The target is a ferritin-like domain-containing protein from a Marinimicrobia bacterium.

Target sequence: MSNTNAPTVYTAADATGDYRDMLLRLMTRQLYAETATAEVFGRSIGVAPTWREKHLAAEFALEEAQHSQILCNLLTDLGEDPENLIANRPPAASFWSVDLDN

Starting nanobody, numbered sequentially along the chain: EVQLVESGGGLVQAGGSLRLSCAASGFSIRLSLLTWYRQAPGKEREWVAAILGASNIDYADSVKGRFTISRDNSKNTVYLQMNSLKPEDTAVYYCNVLRLSLYEPAGYYWGQGTQVTVSS

Folding the sequences together gives this model.
């Protein structure tokens, strides 16, 4: 096919059925992991031993927070409340094994 | 230009294996949801496996334990290893990417599809 696959708007309103359920599961797990990782890097700024390491921790925290915001926007479009999801994030063991090597 | 190219389809006997590849160009797959779909004759297109990030994976019940999705970021490619194939797995298999971006709306992209035929 030609390049007729140009980006199209995706509101998650297009997601239905089993695909929507899968999308919610994966996006929610990723949100849990990304927000937790951002918090870890954020907390590490204060304890990092050199300014170079503090600067790197801040950069990584920002990157994870930006990923989290993308997921929040998508989850909102799917009809979820990302702030509520984050506030009720389950213990890390349920999502930490996902391996957030993004 | 975003492009997705599937390969690896073919004819195989029941119980056999195939490995599908989806090679992406024009963007990095690192921050994308990659989903394999299939469409059998006369049926709606259905998802079978999805991967987000390095190891956030899900499978449709009909393929759990038989199919494995994986990715190689250095080759910008996602794979679907299909084992213990059954005639009901016969379909055109499509790679789909939901591209995520902070600065642009999320976009869906589809490959051209690759035919998998499982004979009894």
């Amino acid at each position: 096919m030609s390049n007729t696959n140009a980006p199209t708007v995706y509101t998650a309103a297009d997601a239905t059925g089993d695909y929507r359920d899968m999308l919610l599961r994966l996006m929610t797990r990723q949100l849990y992991a990304e927000t937790a990782t951002a918090e870890v890097f954020g907390r590490s700024i204060g304890v990092a031993p050199t300014w170079r390491e503090k600067h790197l921790a801040a950069e990584f925290a920002l990157e994870e927070a930006q990923h989290s915001q993308i997921l929040c926007n998508l989850l909102t479009d799917l009809g979820e409340d990302p702030e509520n999801l984050i506030a009720n994030r389950p213990p890390a063991a349920s999502f930490w094994s996902v391996d957030l090597d993004n | 230009e975003v492009q997705l190219v599937e390969s690896g389809g073919g004819l195989v006997q029941a119980g056999g294996s195939l490995r599908l590849s989806c090679a992406a160009s024009g963007f990095s797959i690192r921050l994308s949801l990659l989903t394999w779909y299939r469409q059998a004759p006369g049926k709606e297109r259905e998802w079978v496996a999805a991967i987000l990030g390095a190891s956030n994976i899900d499978y449709a019940d009909s393929v759990k334990g038989r199919f494995t999705i994986s990715r190689d970021n250095s080759k910008n490619t996602v794979y679907l290893q299909m084992n213990s194939l059954k005639p009901e797995d016969t379909a055109v298999y499509y790679c789909n990417v939901l591209r995520l971006s902070l600065y642009e709306p999320a976009g869906y992209y589809w490959g051209q599809g690759t035919q998998v035929t499982v004979s009894s």

The structures here are computer models, so read every effect on binding as a prediction rather than a measurement.

According to the prediction, swapping D to M at position 58, in CDR2, makes the binder worse at holding the target. D58 rests against the target's M22 and L26 and forms a salt bridge with its R25. Methionine lies against all of these but carries no charge, so the lost salt bridge is the likely cost. The starting design remains the template, the best design so far.

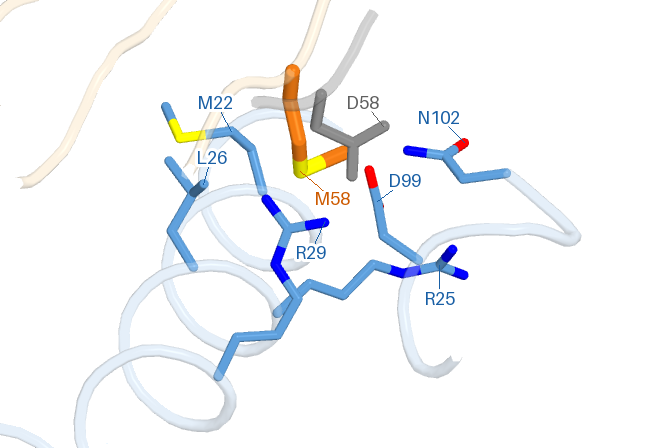
D to M at position 58 near target M22, R25 and L26, with the old side chain gray, the new one orange and target residues blue. Throughout, dashed lines are the polar contacts of just the one model drawn; the text goes by what most predictions agree on, which may be fewer bonds.

For Y to L at position 103, in CDR3, the predicted change in binding is negligible. The tyrosine only grazes the target's Q66, and leucine makes no lasting contact. There seems to be little here to lose, and the template stays.

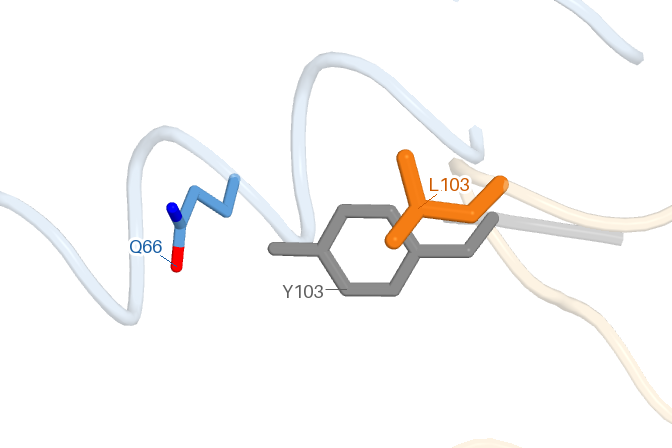
Y to L at position 103, with target Q66.

The variant with N to I at position 56, in CDR2, is predicted to bind the target worse. N56 hydrogen-bonds to the target's R29, Q30 and L26 backbone. Isoleucine fits against the same residues, but its hydrocarbon side chain cannot make those bonds, and the neighbouring binder I57 also loses its backbone bond to R29. This site appears to need polar partners, and N56 stays.

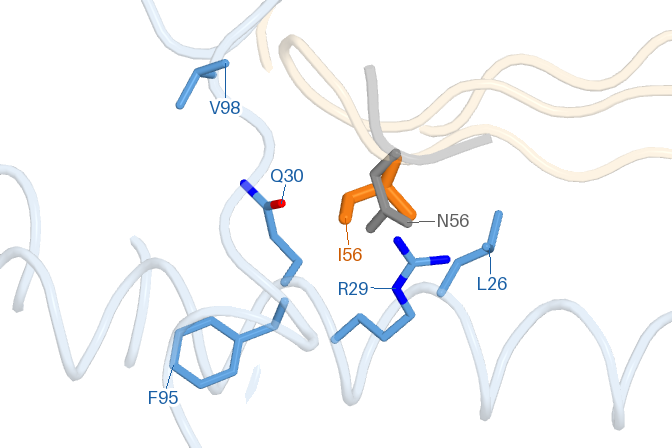
N to I at position 56, with target L26, R29 and Q30.

It seems that A to F at position 50, in CDR2, is highly unfavorable to predicted binding when placed in the template. The small alanine sits against the target's M22. With phenylalanine, the model cannot place the binder reliably, so no new contacts can be read. The ring probably needs more room than this spot offers, and the swap is dropped.

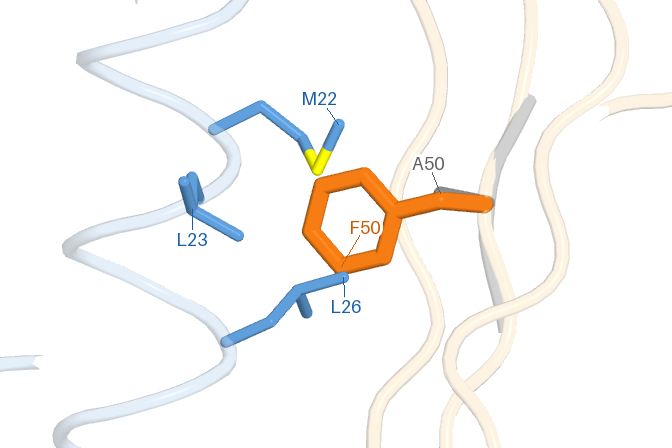
A to F at position 50, laid onto the earlier design's pose, with target M22, L23 and L26.

Swapping L to F at position 31, in CDR1, is predicted to strengthen the binder's hold. Leucine reaches only the target's H67, whereas phenylalanine also covers I70 and L71. The broad ring plausibly buries more of this nonpolar helix face, outweighing the contacts that binder L100 and Y108 lose in this model. This candidate becomes the template.

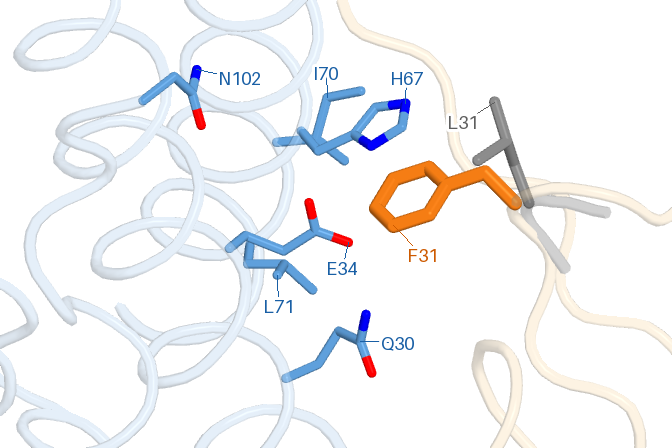
L to F at position 31, with target H67, I70 and L71.

The computed effect of L to S at position 52, in CDR2, is a large decrease in binding. L52 nestles against the target's M27 and Q30, while the serine variant finds no convincing binding position. A small polar side chain presumably leaves unfilled the space that leucine occupies against the helix. L52 is retained.

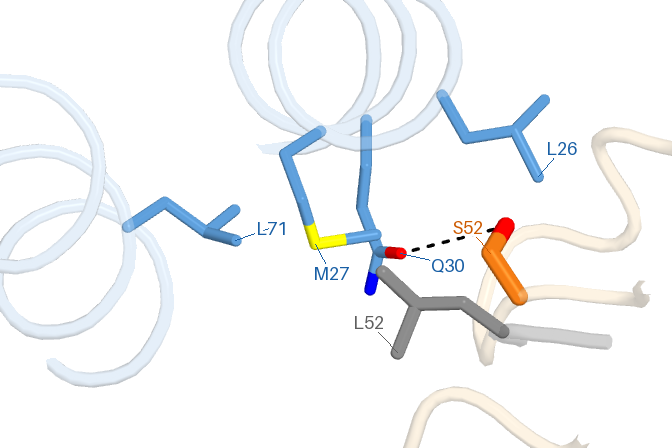
L to S at position 52, with target L26, M27 and Q30.

A candidate combining F to L at position 31 with N to V at position 56 is expected to bind much worse. L31 falls back to touching only the target's H67. V56 leans on the target's L26 and Q30 without the asparagine's hydrogen bonds, and the binder shifts on the target. Earlier candidates suggest that both swaps hurt, though their shares cannot be separated. Neither is kept.

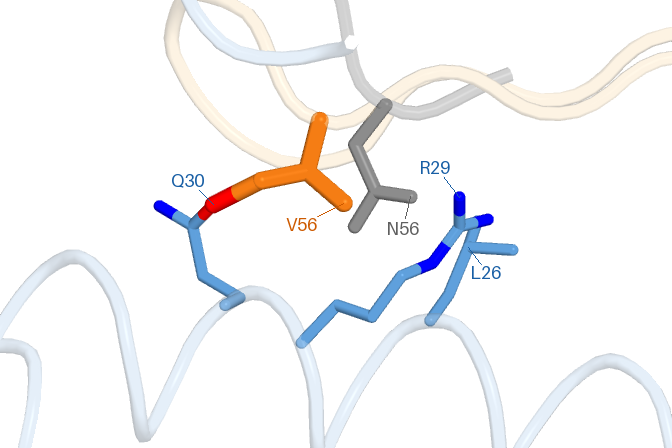
N to V at position 56, with target L26, R29 and Q30.

Placed in the template, D to E at position 58 appears favorable to modelled binding. Glutamate preserves the salt bridge with the target's R25 and the packing on M22 and L26, and adds a salt bridge with R29. Its extra methylene probably lets the charge reach both arginines. Recall that methionine offered length without charge and fared worse. E58 joins F31 in the template.

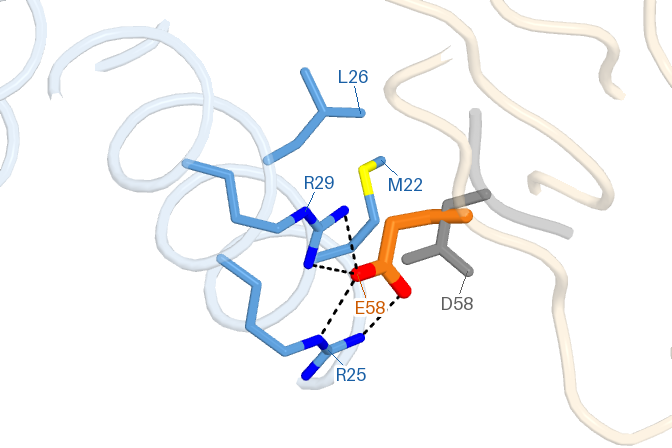
D to E at position 58, with target M22, R25, L26 and R29.

According to the prediction, S to G at position 55, in CDR2, together with L to T at position 102, in CDR3, weakens the hold. S55 hydrogen-bonds to the target backbone at S97 and D99, a loop that glycine merely brushes. Binder L102 spans the target's Q66, Q69 and I70, while the shorter threonine keeps only I70. Either loss could matter, and the template is unchanged.

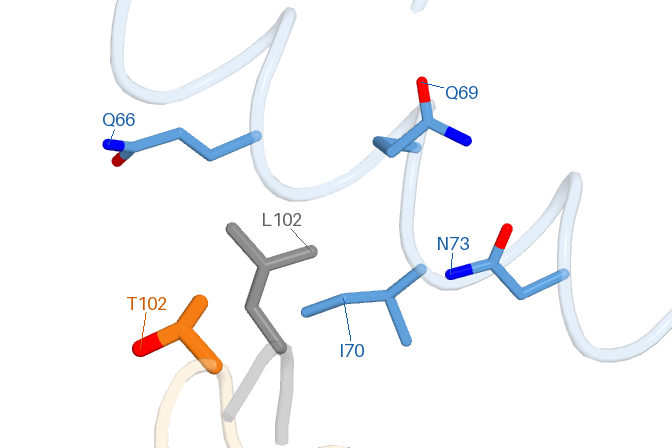
L to T at position 102, with target Q66, Q69, I70 and N73.

For R to T at position 30, in CDR1, the predicted change in binding is essentially none. The arginine only skims the target's D101 and N102, and threonine skims D101. Neither seems to contribute much in this template, which keeps R30.

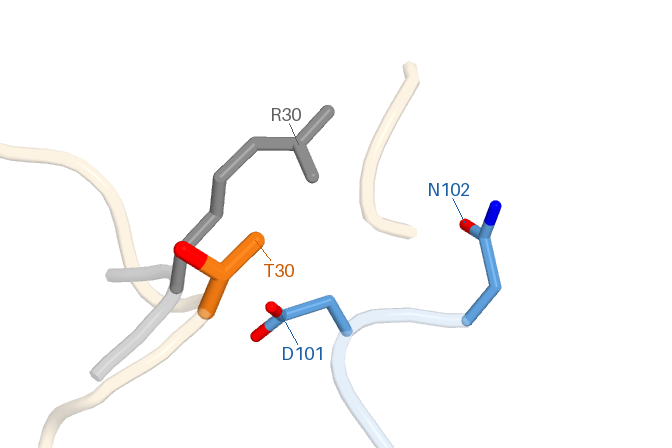
R to T at position 30, with target D101 and N102.

The variant with L to K at position 100, in CDR3, binds the target worse in the prediction. Binder L100 lies against the target's I70. Lysine keeps that contact and extends to L74, but binder F31 loses its contacts with I70 and L71. A charged group may be unwelcome on this nonpolar patch, or the long chain may displace the ring. Leucine stays.

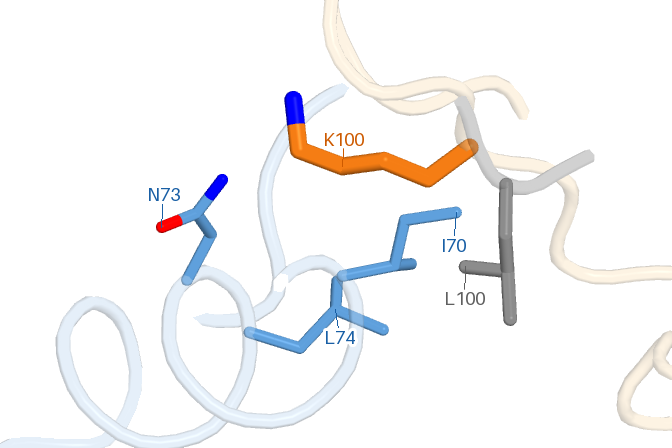
L to K at position 100, with target I70, N73 and L74.

It seems that F to N at position 31 is unfavorable to computed binding. Where the ring covers the target's H67, I70 and L71, asparagine scarcely reaches H67. Both smaller residues tried here fall short of phenylalanine, which suggests that the site rewards a large nonpolar surface. The template keeps F31.

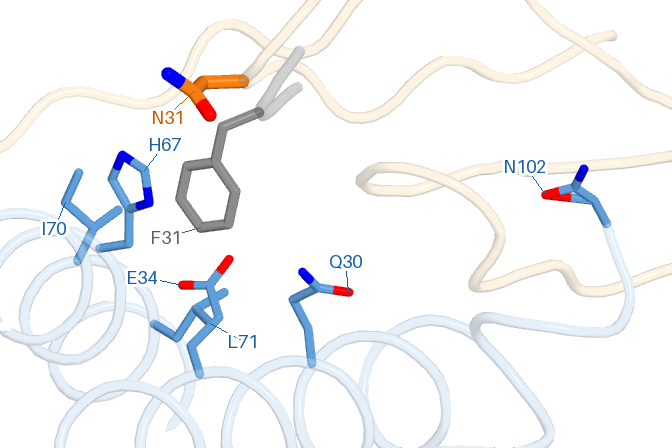
F to N at position 31, with target H67, I70 and L71.

Swapping S to D at position 55 along with Y to F at position 103 leaves the predicted hold about the same. D55 gives up serine's hydrogen bonds to the target backbone and instead rests on the target's L100. F103 has no persistent contact. The serine's bonds thus look replaceable, which hints, without proving it, that position 102 caused the earlier loss with G55 and T102. Neither swap is adopted.

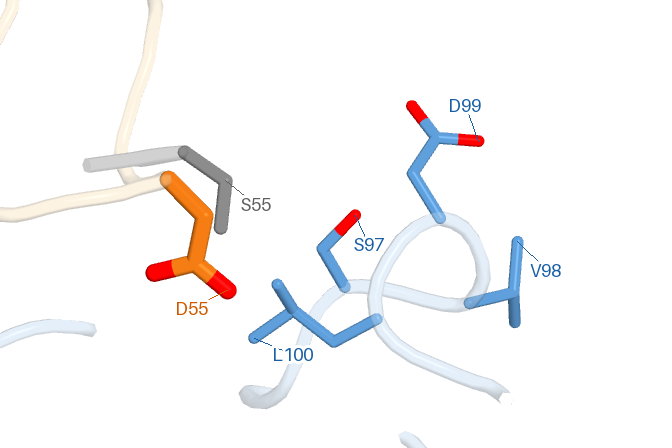
S to D at position 55, with target S97, V98, D99 and L100.

The modelled change in binding for A to M at position 54, in CDR2, is negligible. A54 makes a backbone-to-backbone hydrogen bond with the target's D99 and sits against D99 and D101, while methionine has no stable contact. The contacts do not explain why this costs so little, though the target's terminal loop may simply be a weak anchor. A54 remains.

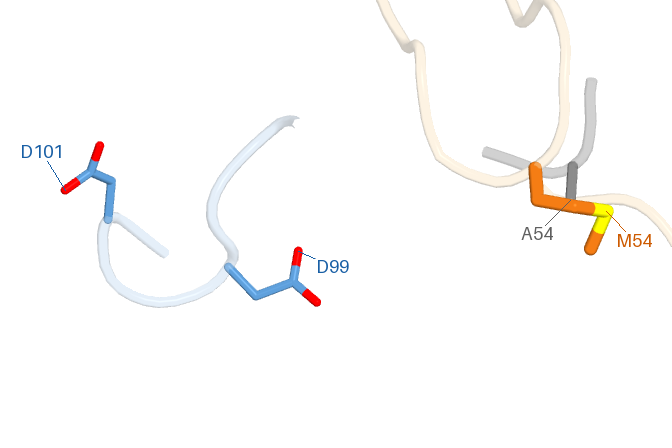
A to M at position 54, with target D99 and D101.

The variant with G to D at position 53 and N to P at position 56, both in CDR2, is predicted to bind far worse. G53 hardly meets the target's D99. Aspartate gains a hydrogen bond to the target's Q30 but brings its negative charge close to E34. Proline still lies against the target's L26, R29 and Q30, without asparagine's hydrogen bonds, and binder S55 loses its bond to S97. Repulsion, lost bonds and a stiffened loop could all contribute. The template stands.

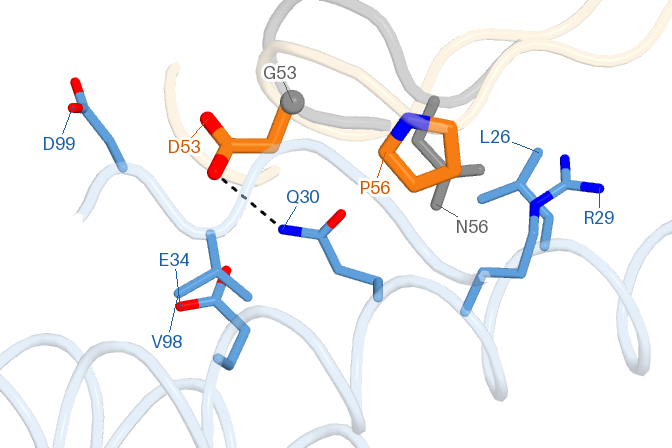
N to P at position 56 and G to D at position 53, with target L26, R29, Q30 and E34.

In the template, I to T at position 57, in CDR2, together with G to A at position 107, in CDR3, appears favorable to predicted binding. T57 keeps the backbone hydrogen bond that isoleucine makes with the target's R29. G107 has no regular contact, while alanine lightly touches the target from P7 to Y10. Elsewhere, binder R30 gains a salt bridge with the target's E63, and binder Y108 settles against D14. The benefit may be indirect, perhaps through a steadier CDR3, and neither swap can be credited alone. Both are carried forward.

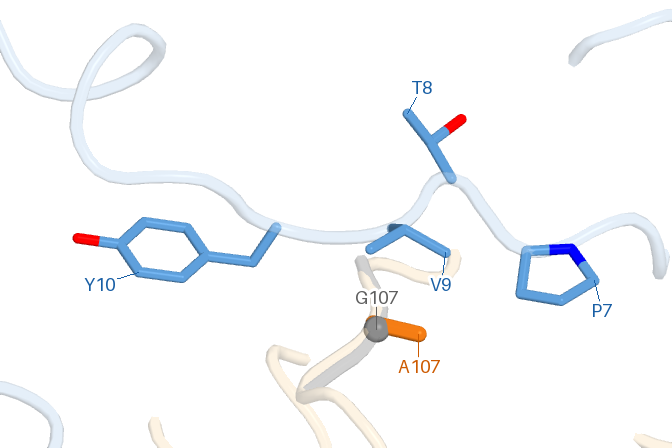
G to A at position 107, with target P7, T8, V9 and Y10.

This candidate is the best overall. It differs from the start by F31, T57, E58 and A107, and is predicted to bind far better, with a confidently modelled interface.

Final sequence: EVQLVESGGGLVQAGGSLRLSCAASGFSIRFSLLTWYRQAPGKEREWVAAILGASNTEYADSVKGRFTISRDNSKNTVYLQMNSLKPEDTAVYYCNVLRLSLYEPAAYYWGQGTQVTVSS

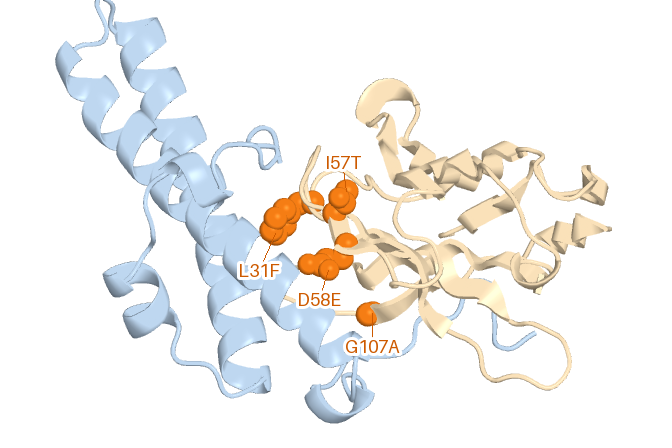
The whole final complex, with the target pale blue, the binder pale orange and the side chains that differ from the start as orange spheres.

Along the target helix running from M22 to Q30, the predictions favor a closely fitted CDR2. That means a small residue at binder position 50, a nonpolar leucine at 52, a hydrogen-bonding asparagine at 56, and a glutamate at 58 that reaches the target's R25 and R29.

On the target helix carrying H67, I70 and L71, they favor nonpolar cover: an aromatic ring at binder position 31, leucine at 100 and probably leucine at 102. CDR3 also makes backbone hydrogen bonds with the target's T8 and Y10, and T57 and A107 are favored as a pair. Binder positions 54 and 103 tolerate the swaps tried, as does 30 before its salt bridge forms.

The predictions argue against bulk at binder position 50, small polar residues at 31 or 52, losing the hydrogen bonds at 56 or the negative charge at 58, and lysine at 100. Less certainly, they also disfavor an acidic side chain close to the target's E34.